The starting design was a 122-residue nanobody modelled against an SRPBCC domain-containing protein from Sporosarcina. All structures and binding effects described here were computed, and none was measured.

Target sequence: MKTNSKSILIKKDLETVWNAIANDEVFSIWYAPGSKWNIPIFKAGEQATFTLMPSSYNDLKKEESMTMKFTIKEVVQNQKISYYWDSNQILFSIELSSEPDGTRVEFNQEGFAYSLANLNAYLENQELPYS

Starting nanobody: QVQLVESGGGLVQPGGSLRLSCAASGFTISDYLMGWYRQAPGKQRELVARFLIDSTPYYADSVKGRFTISGDNAKNTVYLQMNSLKPEDTAVYYCNALEITIDPFRRGPQYWGQGTQVTVSS

Folding the sequences together gives this model.
């Protein structure tokens, strides 16, 4: 059964949370440990790629990897990044908003609860719950 | 309804070539990890080749350099070009589709075709 959460509240300010998203090395750590985002330029129109590596969560063979290509649609400092999956033009986005007790991080669709939990653990300097 | 229909199998002499086709319906092949498996008599089904269309394919070591997987989005069809065939390539070949999710922690469902027989014999 799929996870239904689209968002998480992180007890950190907007800028701290944003810096963990707008850095492809850090993004790779929490989004999918062992796999890699490559985003050389965080700017609309630029290419982003995600390379999924073998893990206990997928059926990839030891020497197998799967690279998905995206085109960045929008980057708004401390607020939002969005990107199209090139193969089918599905839009993905991550938005930040301030709340009294922290920063809400929201994907535009369900299914990223594990990645969001990892982001929170990363920012709290804790062991990632899903790797 | 998801369906995969393989064709192109047959009898061929060693050193010969065959091209298998897998016509997909009920989904778009570009959203799936498309692959070919084979099962020889008395053996387990094994992965032969698999790819996300327009990405670098995976090939089993036993077929590298001889087999090529490719796809045609307009026909929603995946192919396996098999060159330099050997008797040990004799098997039923199955098309497989694994739905890709962008969620790195989830597998999508799998679908299988009915298979097509390839026999490599003098």
């Amino acid at each position: 059964m799929k996870t239904n959460s689209k968002s998480i509240l992180i007890k950190k300010d907007l800028e701290t949370v944003w810096n963990a998203i707008a850095n492809d090395e850090v993004f790779s750590i929490w989004y999918a440990p062992g796999s890699k985002w490559n985003i050389p330029i965080f700017k609309a129109g630029e290419q982003a790629t995600f390379t999924l590596m073998p893990s206990s969560y997928n059926d990839l063979k030891k020497e197998e990897s799967m690279t998905m290509k995206f085109t960045i649609k929008e980057v708004v400092q401390n607020q939002k990044i969005s990107y199209y999956w090139d193969s089918n033009q599905i839009l993905f986005s991550i938005e930040l908003s301030s709340e009294p007790d922290g920063t809400r991080v929201e994907f535009n669709q369900e299914g990223f609860a594990y990645s969001l939990a990892n982001l929170n653990a990363y920012l709290e300097n804790q062991e990632l719950p899903y790797s | 309804q998801v369906q995969l229909v393989e064709s192109g199998g047959g009898l061929v002499q060693p050193g010969g070539s065959l091209r298998l086709s897998c016509a997909a319906s009920g989904f778009t092949i570009s959203d799936y990890l498309m692959g070919w498996y084979r099962q020889a008599p008395g053996k387990q089904r094994e992965l032969v080749a698999r790819f996300l269309i327009d990405s670098t394919p995976y090939y089993a070591d036993s077929v590298k350099g001889r087999f090529t997987i490719s796809g045609d989005n307009a026909k929603n069809t995946v192919y396996l070009q098999m060159n330099s065939l050997k008797p040990e390539d004799t098997a039923v070949y199955y098309c497989n589709a694994l739905e890709i999710t962008i969620d790195p922690f989830r597998r999508g469902p799998q679908y299988w075709g009915q298979g097509t027989q390839v026999t490599v014999s003098s």

Residues are numbered sequentially along each chain, not by an antibody scheme.

The nanobody's CDR3 lay against a largely aromatic surface. Its Ile100 met target Met66 and Trp85, while Ile102 rested among target Phe70, Phe92 and Phe112 and hydrogen-bonded through its backbone to target Tyr31. Binder Phe105 touched target Tyr57, Tyr114, Ser115 and Tyr130. At a charged target loop, binder Arg50 and Arg107 formed salt bridges with Glu64 and Asp59, respectively.

## Variant 1

Y58M with I102N was predicted to diminish binding greatly. Binder Tyr58 had leaned on target Lys61 and Glu64, and Ile102 on the phenylalanine cluster. The variant could not be placed reliably. Polar asparagine probably suited that cluster poorly, though either change could have been responsible.

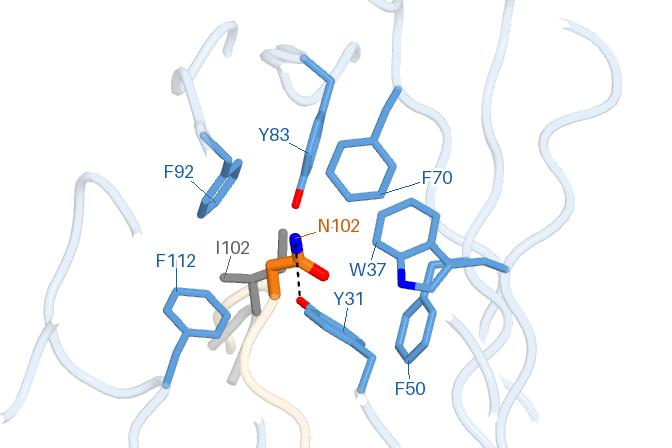
I102N is shown with the old side chain in gray, the new in orange, and target residues including Phe70, Phe92 and Phe112 in blue. Only one of the repeated predictions is pictured each time, with dashes for its possible hydrogen bonds; the text follows the consensus of the predictions, so the two can differ.

## Variant 2

R50N, D103L and Q110K together were far inferior by the score. No dependable pose emerged. Binder Asp103 had lain against target Gly111, and Gln110 had only grazed target Asp59. Short, neutral asparagine could not reproduce Arg50's salt bridge, which was one plausible cost.

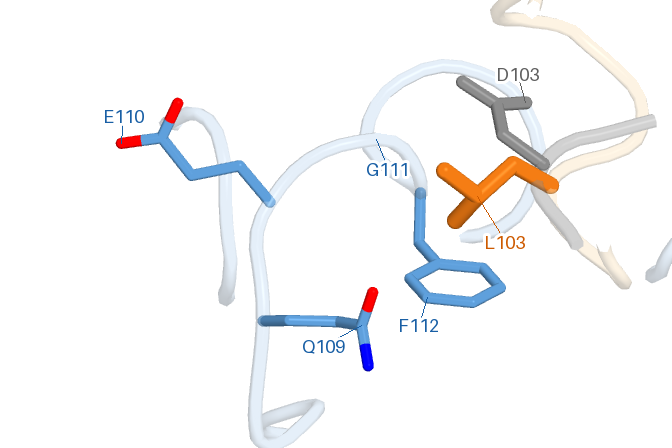
D103L is shown beside target Gly111 and Phe112.

## Variant 3

T56S with F105Y was predicted to boost binding. Binder Tyr105 kept the phenylalanine's neighbours, reached target Ala32, and hydrogen-bonded to target Asn118 and the Tyr130 backbone. Binder position 56, previously without a steady partner, merely brushed target Ser65. The tyrosine hydroxyl seemed the likelier contributor, although it was not tested alone. Both changes entered the baseline, the design on which the next variant was built and judged.

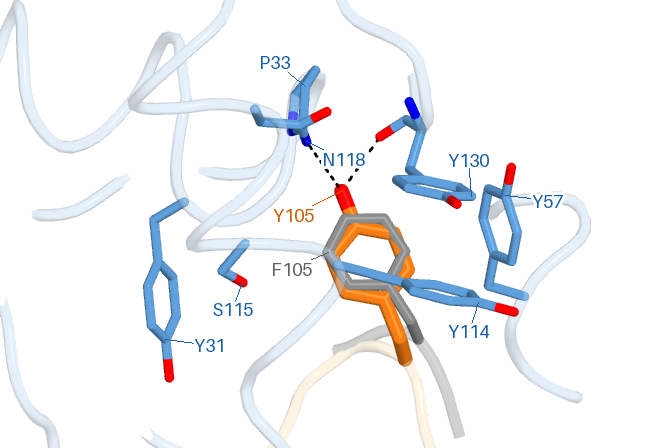
F105Y is shown among target Tyr57, Tyr114, Asn118 and Tyr130.

## Variant 4

The pair I100Y and D103M was predicted to be strongly deleterious. Binder Tyr100 kept target Met66 but exchanged Trp85 for target Leu52 and Met68. Binder Met103 retained the aspartate's neighbours and added target Gln109. The ring may have fitted poorly beside Trp85, or the lost aspartate may have mattered.

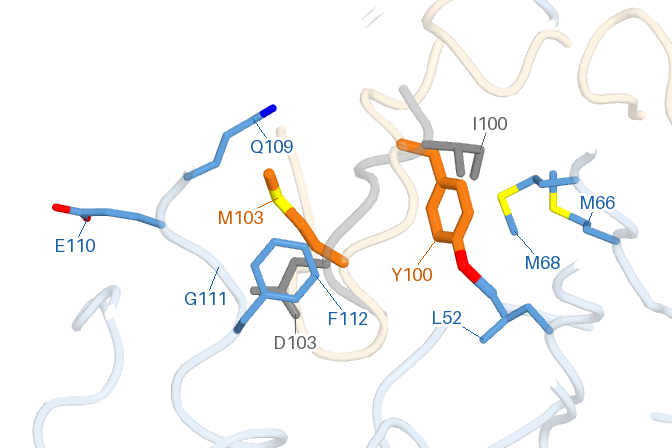
I100Y and D103M appear with target Met66, Met68 and Phe112.

## Variant 5

Combining R50Y with L52P was predicted to diminish binding sharply. The binder's placement became uncertain. Tyrosine lacked the charge that had paired with target Glu64, and proline, replacing a leucine against target Met66, may have distorted CDR2.

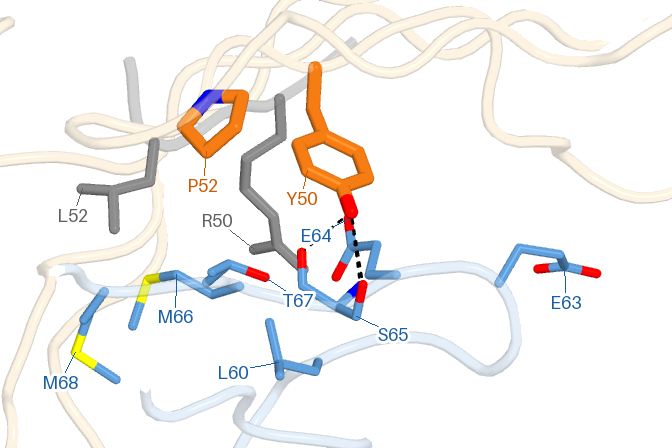
R50Y and L52P are drawn near target Glu64 and Met66.

## Variant 6

D31Y with L98G was predicted to be roughly neutral, and the baseline was kept. Binder Tyr31 packed against target Ser87 and Asn88, where aspartate had made hydrogen bonds. Binder position 98 lost its faint contact with target Asp59, while Arg50 gained a salt bridge to it. These exchanges may have balanced.

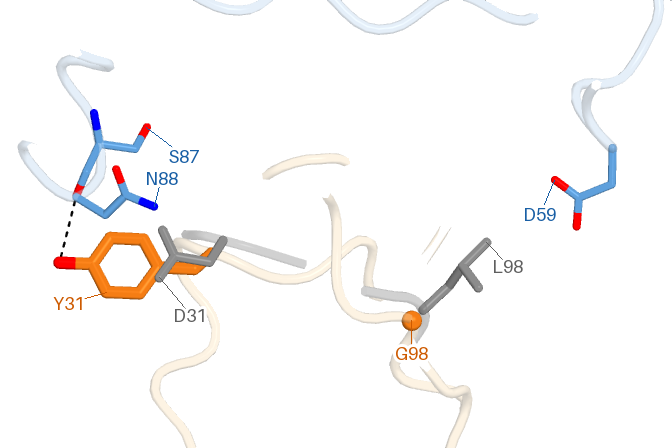
D31Y and L98G are shown with target Asp59, Ser87 and Asn88.

## Variant 7

With S55Y and Y105W, the design was far inferior by the score. It had no trustworthy pose. Binder Ser55 had hydrogen-bonded to the target's Thr67 backbone, and Tyr105 to target Asn118 and the Tyr130 backbone. Either larger replacement could have upset that geometry.

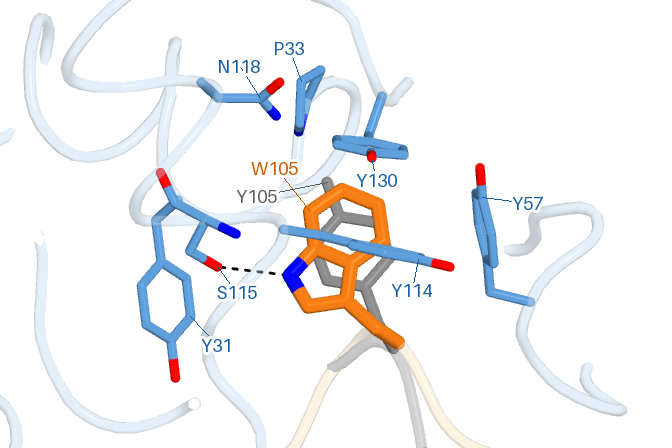
Y105W appears among target Tyr57, Asn118 and Tyr130.

## Variant 8

Y58S, D103T and Y105K were predicted to be highly deleterious together. The new contacts could not be established. The binder gave up the rings that had met target Lys61 and the tyrosine cluster, and serine and lysine probably replaced little of that packing.

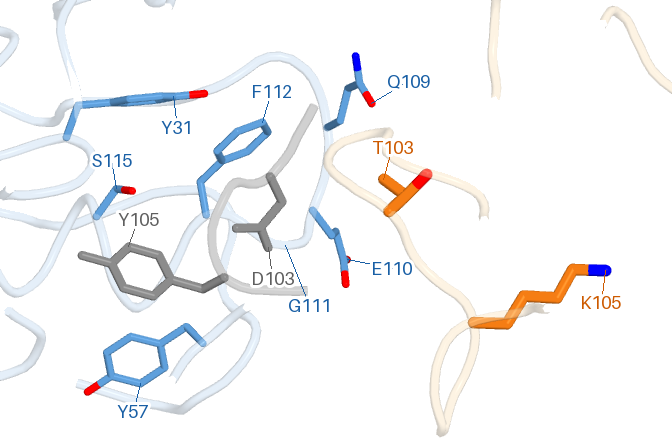
Y105K and D103T are laid onto the earlier design's pose, near target Tyr57, Phe112 and Ser115.

## Variant 9

L33H plus S55R was predicted to diminish binding severely. Both original binder residues had touched target Met66, and the variant found no convincing placement. Crowding near that methionine was possible, but the cause remained unresolved.

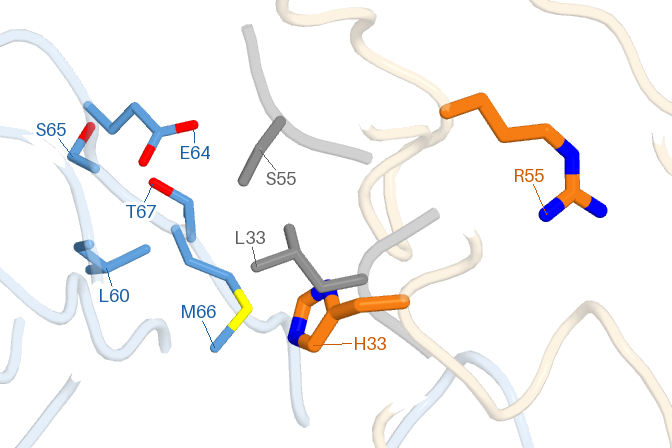
L33H and S55R are drawn with target Met66 and Thr67.

## Variant 10

The variant carrying Y58N and I100F was much inferior by the score. Binder Asn58 kept target Glu64 but lost Lys61, while Phe100 traded target Trp85 for target Leu52. Both aromatic replacements at position 100 had thus lost Trp85, suggesting that branched isoleucine fitted better, although neither was made alone.

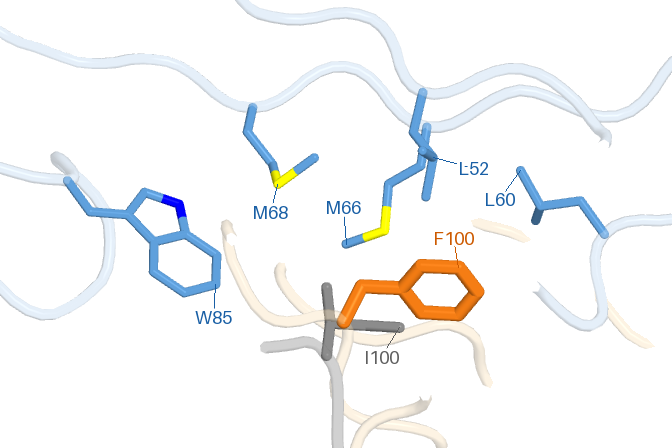
I100F is shown beside target Leu52, Met66 and Trp85.

## Variant 11

Together, L33M, L98H and P104Y were predicted to be deleterious. Binder positions 33 and 98 kept their contacts. Unlike proline, binder Tyr104 missed target Ala32 and Phe50, meeting target Tyr31 and Leu52 only. Hydrogen bonds to target Ser87 and Thr67 also disappeared, perhaps reflecting a wider shift.

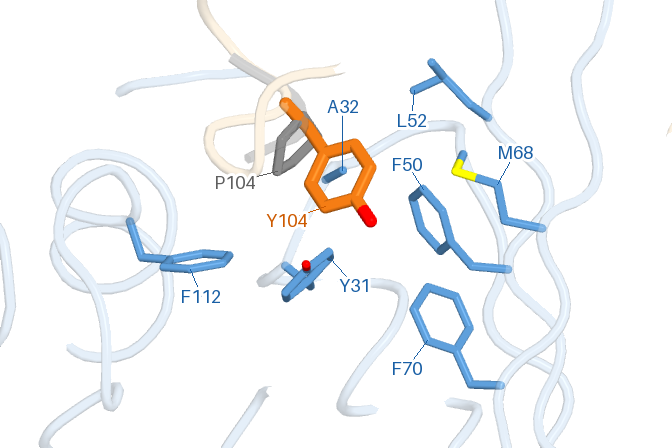
P104Y appears with target Tyr31, Ala32, Phe50 and Leu52.

## Variant 12

L33R with L52F was superior by the score and became the baseline. Both binder positions still touched target Met66, but Arg33 added a salt bridge to target Asp59 and Phe52 reached target Trp85. Binder Arg50 also paired with Asp59, and Ile102 met Trp85. Arginine plausibly suited this boundary because its aliphatic stem could pack while its tip met an acid, though the larger ring may have helped too.

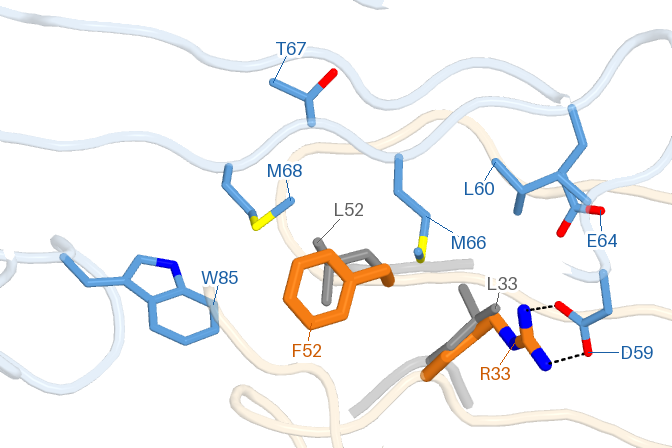
L52F and L33R are shown with target Asp59, Met66 and Trp85.

## Variant 13

I102V and D103W were jointly predicted to diminish binding greatly. The shorter binder Val102 lost target Phe112. Binder Trp103 reached target Phe92 and hydrogen-bonded to the backbone of target Glu110 instead of Phe112. Binder Pro104 also left target Phe50, so the bulky indole may have displaced the loop.

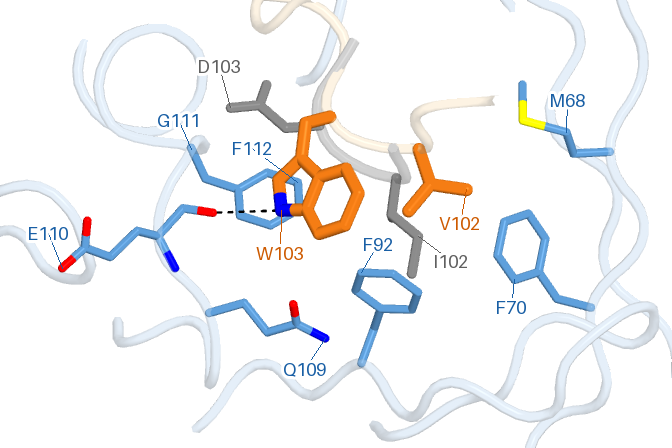
I102V and D103W are drawn near target Phe70, Phe92 and Phe112.

## Variant 14

The combination of D31T, T101S and I102P was predicted to be beneficial, and all three changes were carried forward. Binder Thr31 exchanged a hydrogen bond to target Asn88 for broader packing across Trp85, Ser87 and Asn88, while binder position 101 remained peripheral. Pro102 kept its backbone bond to target Tyr31 but, like valine, lost target Phe112, so that loss alone hardly explained the previous result. Binder Asp54 gained a salt bridge to target Lys69. Proline may have steadied the loop, but its contribution was not isolated.

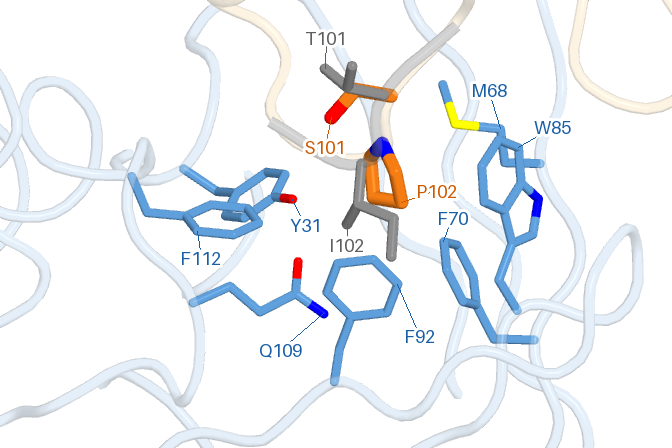
I102P and T101S appear among target Tyr31, Phe70, Trp85 and Phe92.

## Variant 15

D54Y with Y105L was far inferior by the score. Binder Tyr54 touched target Thr67 and Lys69 but lacked the salt bridge. Binder Leu105 retained target Tyr57 and Tyr114 while losing Asn118 and Tyr130. Packing alone apparently did not replace the polar interactions.

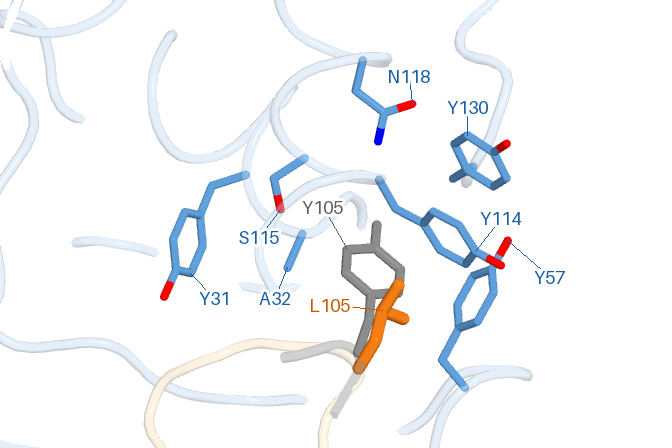
Y105L is shown with target Tyr57, Tyr114, Asn118 and Tyr130.

## Variant 16

D54E and S101D left predicted binding essentially unchanged and were not retained. Binder Glu54 preserved the salt bridge to target Lys69, suggesting that either acid could serve. Binder Asp101 only skimmed target Met68, much as serine had.

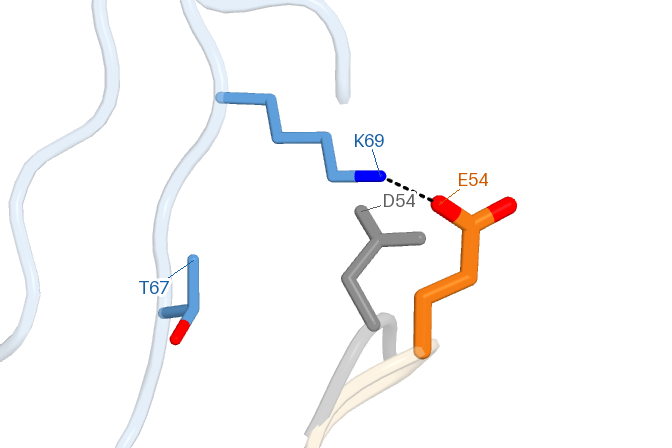
D54E is drawn beside target Thr67 and Lys69.

## Variant 17

Pairing R33T with R50E was predicted to be severely deleterious. Both binder positions lost their salt bridges, Thr33 scarcely reached target Met66, and Glu50 lay close to target Glu64. Repulsion had probably replaced attraction at the acidic loop.

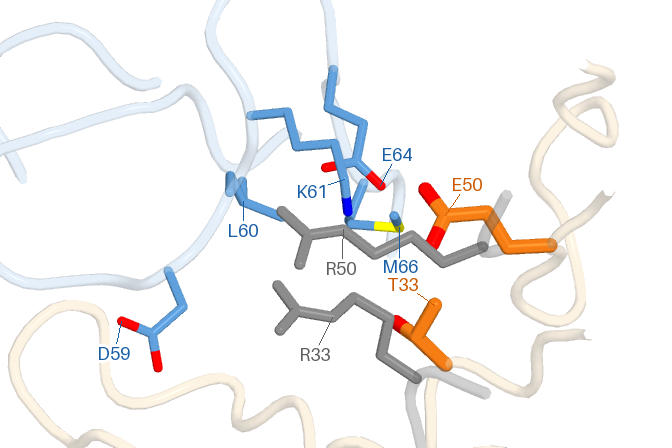
R50E and R33T appear with target Asp59, Glu64 and Met66.

## Variant 18

R50H, D54T and Y105W gave a variant inferior by the score. Binder His50 and Thr54 made hydrogen bonds to target Glu64 and the Thr67 backbone, respectively, in place of salt bridges. Binder Trp105 packed more widely than tyrosine but bonded to target Ser115 rather than Asn118 and Tyr130. Tryptophan could therefore be accommodated, though its packing apparently did not offset the combined losses.

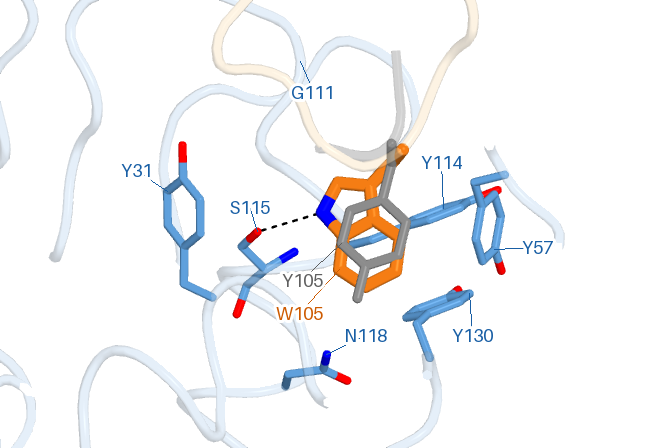
Y105W is shown among target Tyr57, Tyr114, Ser115 and Tyr130.

## The final design

Variant 14 was the best overall, far superior to the start by the score, with a confidently predicted interface. It carried D31T, L33R, L52F, T56S, T101S, I102P and F105Y.

Final sequence: QVQLVESGGGLVQPGGSLRLSCAASGFTISTYRMGWYRQAPGKQRELVARFFIDSSPYYADSVKGRFTISGDNAKNTVYLQMNSLKPEDTAVYYCNALEISPDPYRRGPQYWGQGTQVTVSS

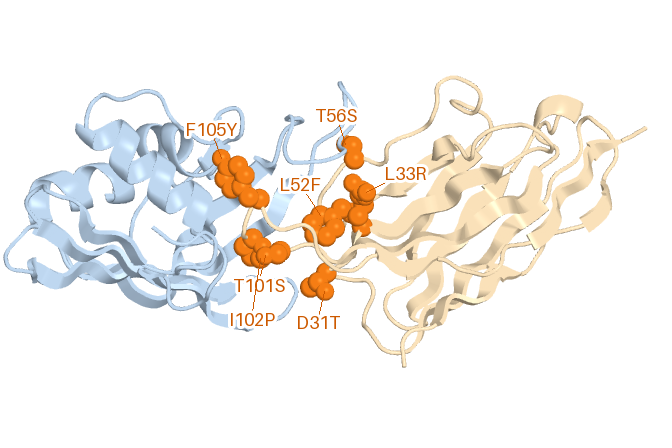
The final complex is shown with the target in pale blue, the binder in pale orange, and side chains that differ from the start as orange spheres.

Because changes always came in groups, the preferences of single positions remained inferences. In the binder's CDR3, the predictions favored compact nonpolar residues: Ile100 against target Met66, Met68 and Trp85, Pro102 against target Phe70, Trp85 and Phe92, and Pro104 against target Tyr31, Ala32 and Phe50. At binder position 105 they favored tyrosine, whose ring packed among the target's tyrosines while it hydrogen-bonded to Asn118 and the Tyr130 backbone.

Around this core, the predictions favored complementary charges, with binder arginines at 33, 50 and 107 facing target Asp59 and Glu64, and an acid at 54 facing target Lys69. Binder Phe52 and Tyr58 supplied aromatic packing, and the small Ser55 bonded to the target backbone. Binder positions 31, 98 and 101 appeared more tolerant.

The predictions disfavored variants that put aromatic rings at binder positions 100 or 104, asparagine at 102 or bulky residues at 55, and every variant that replaced the binder's Arg50, Tyr58, Asp103 or Tyr105.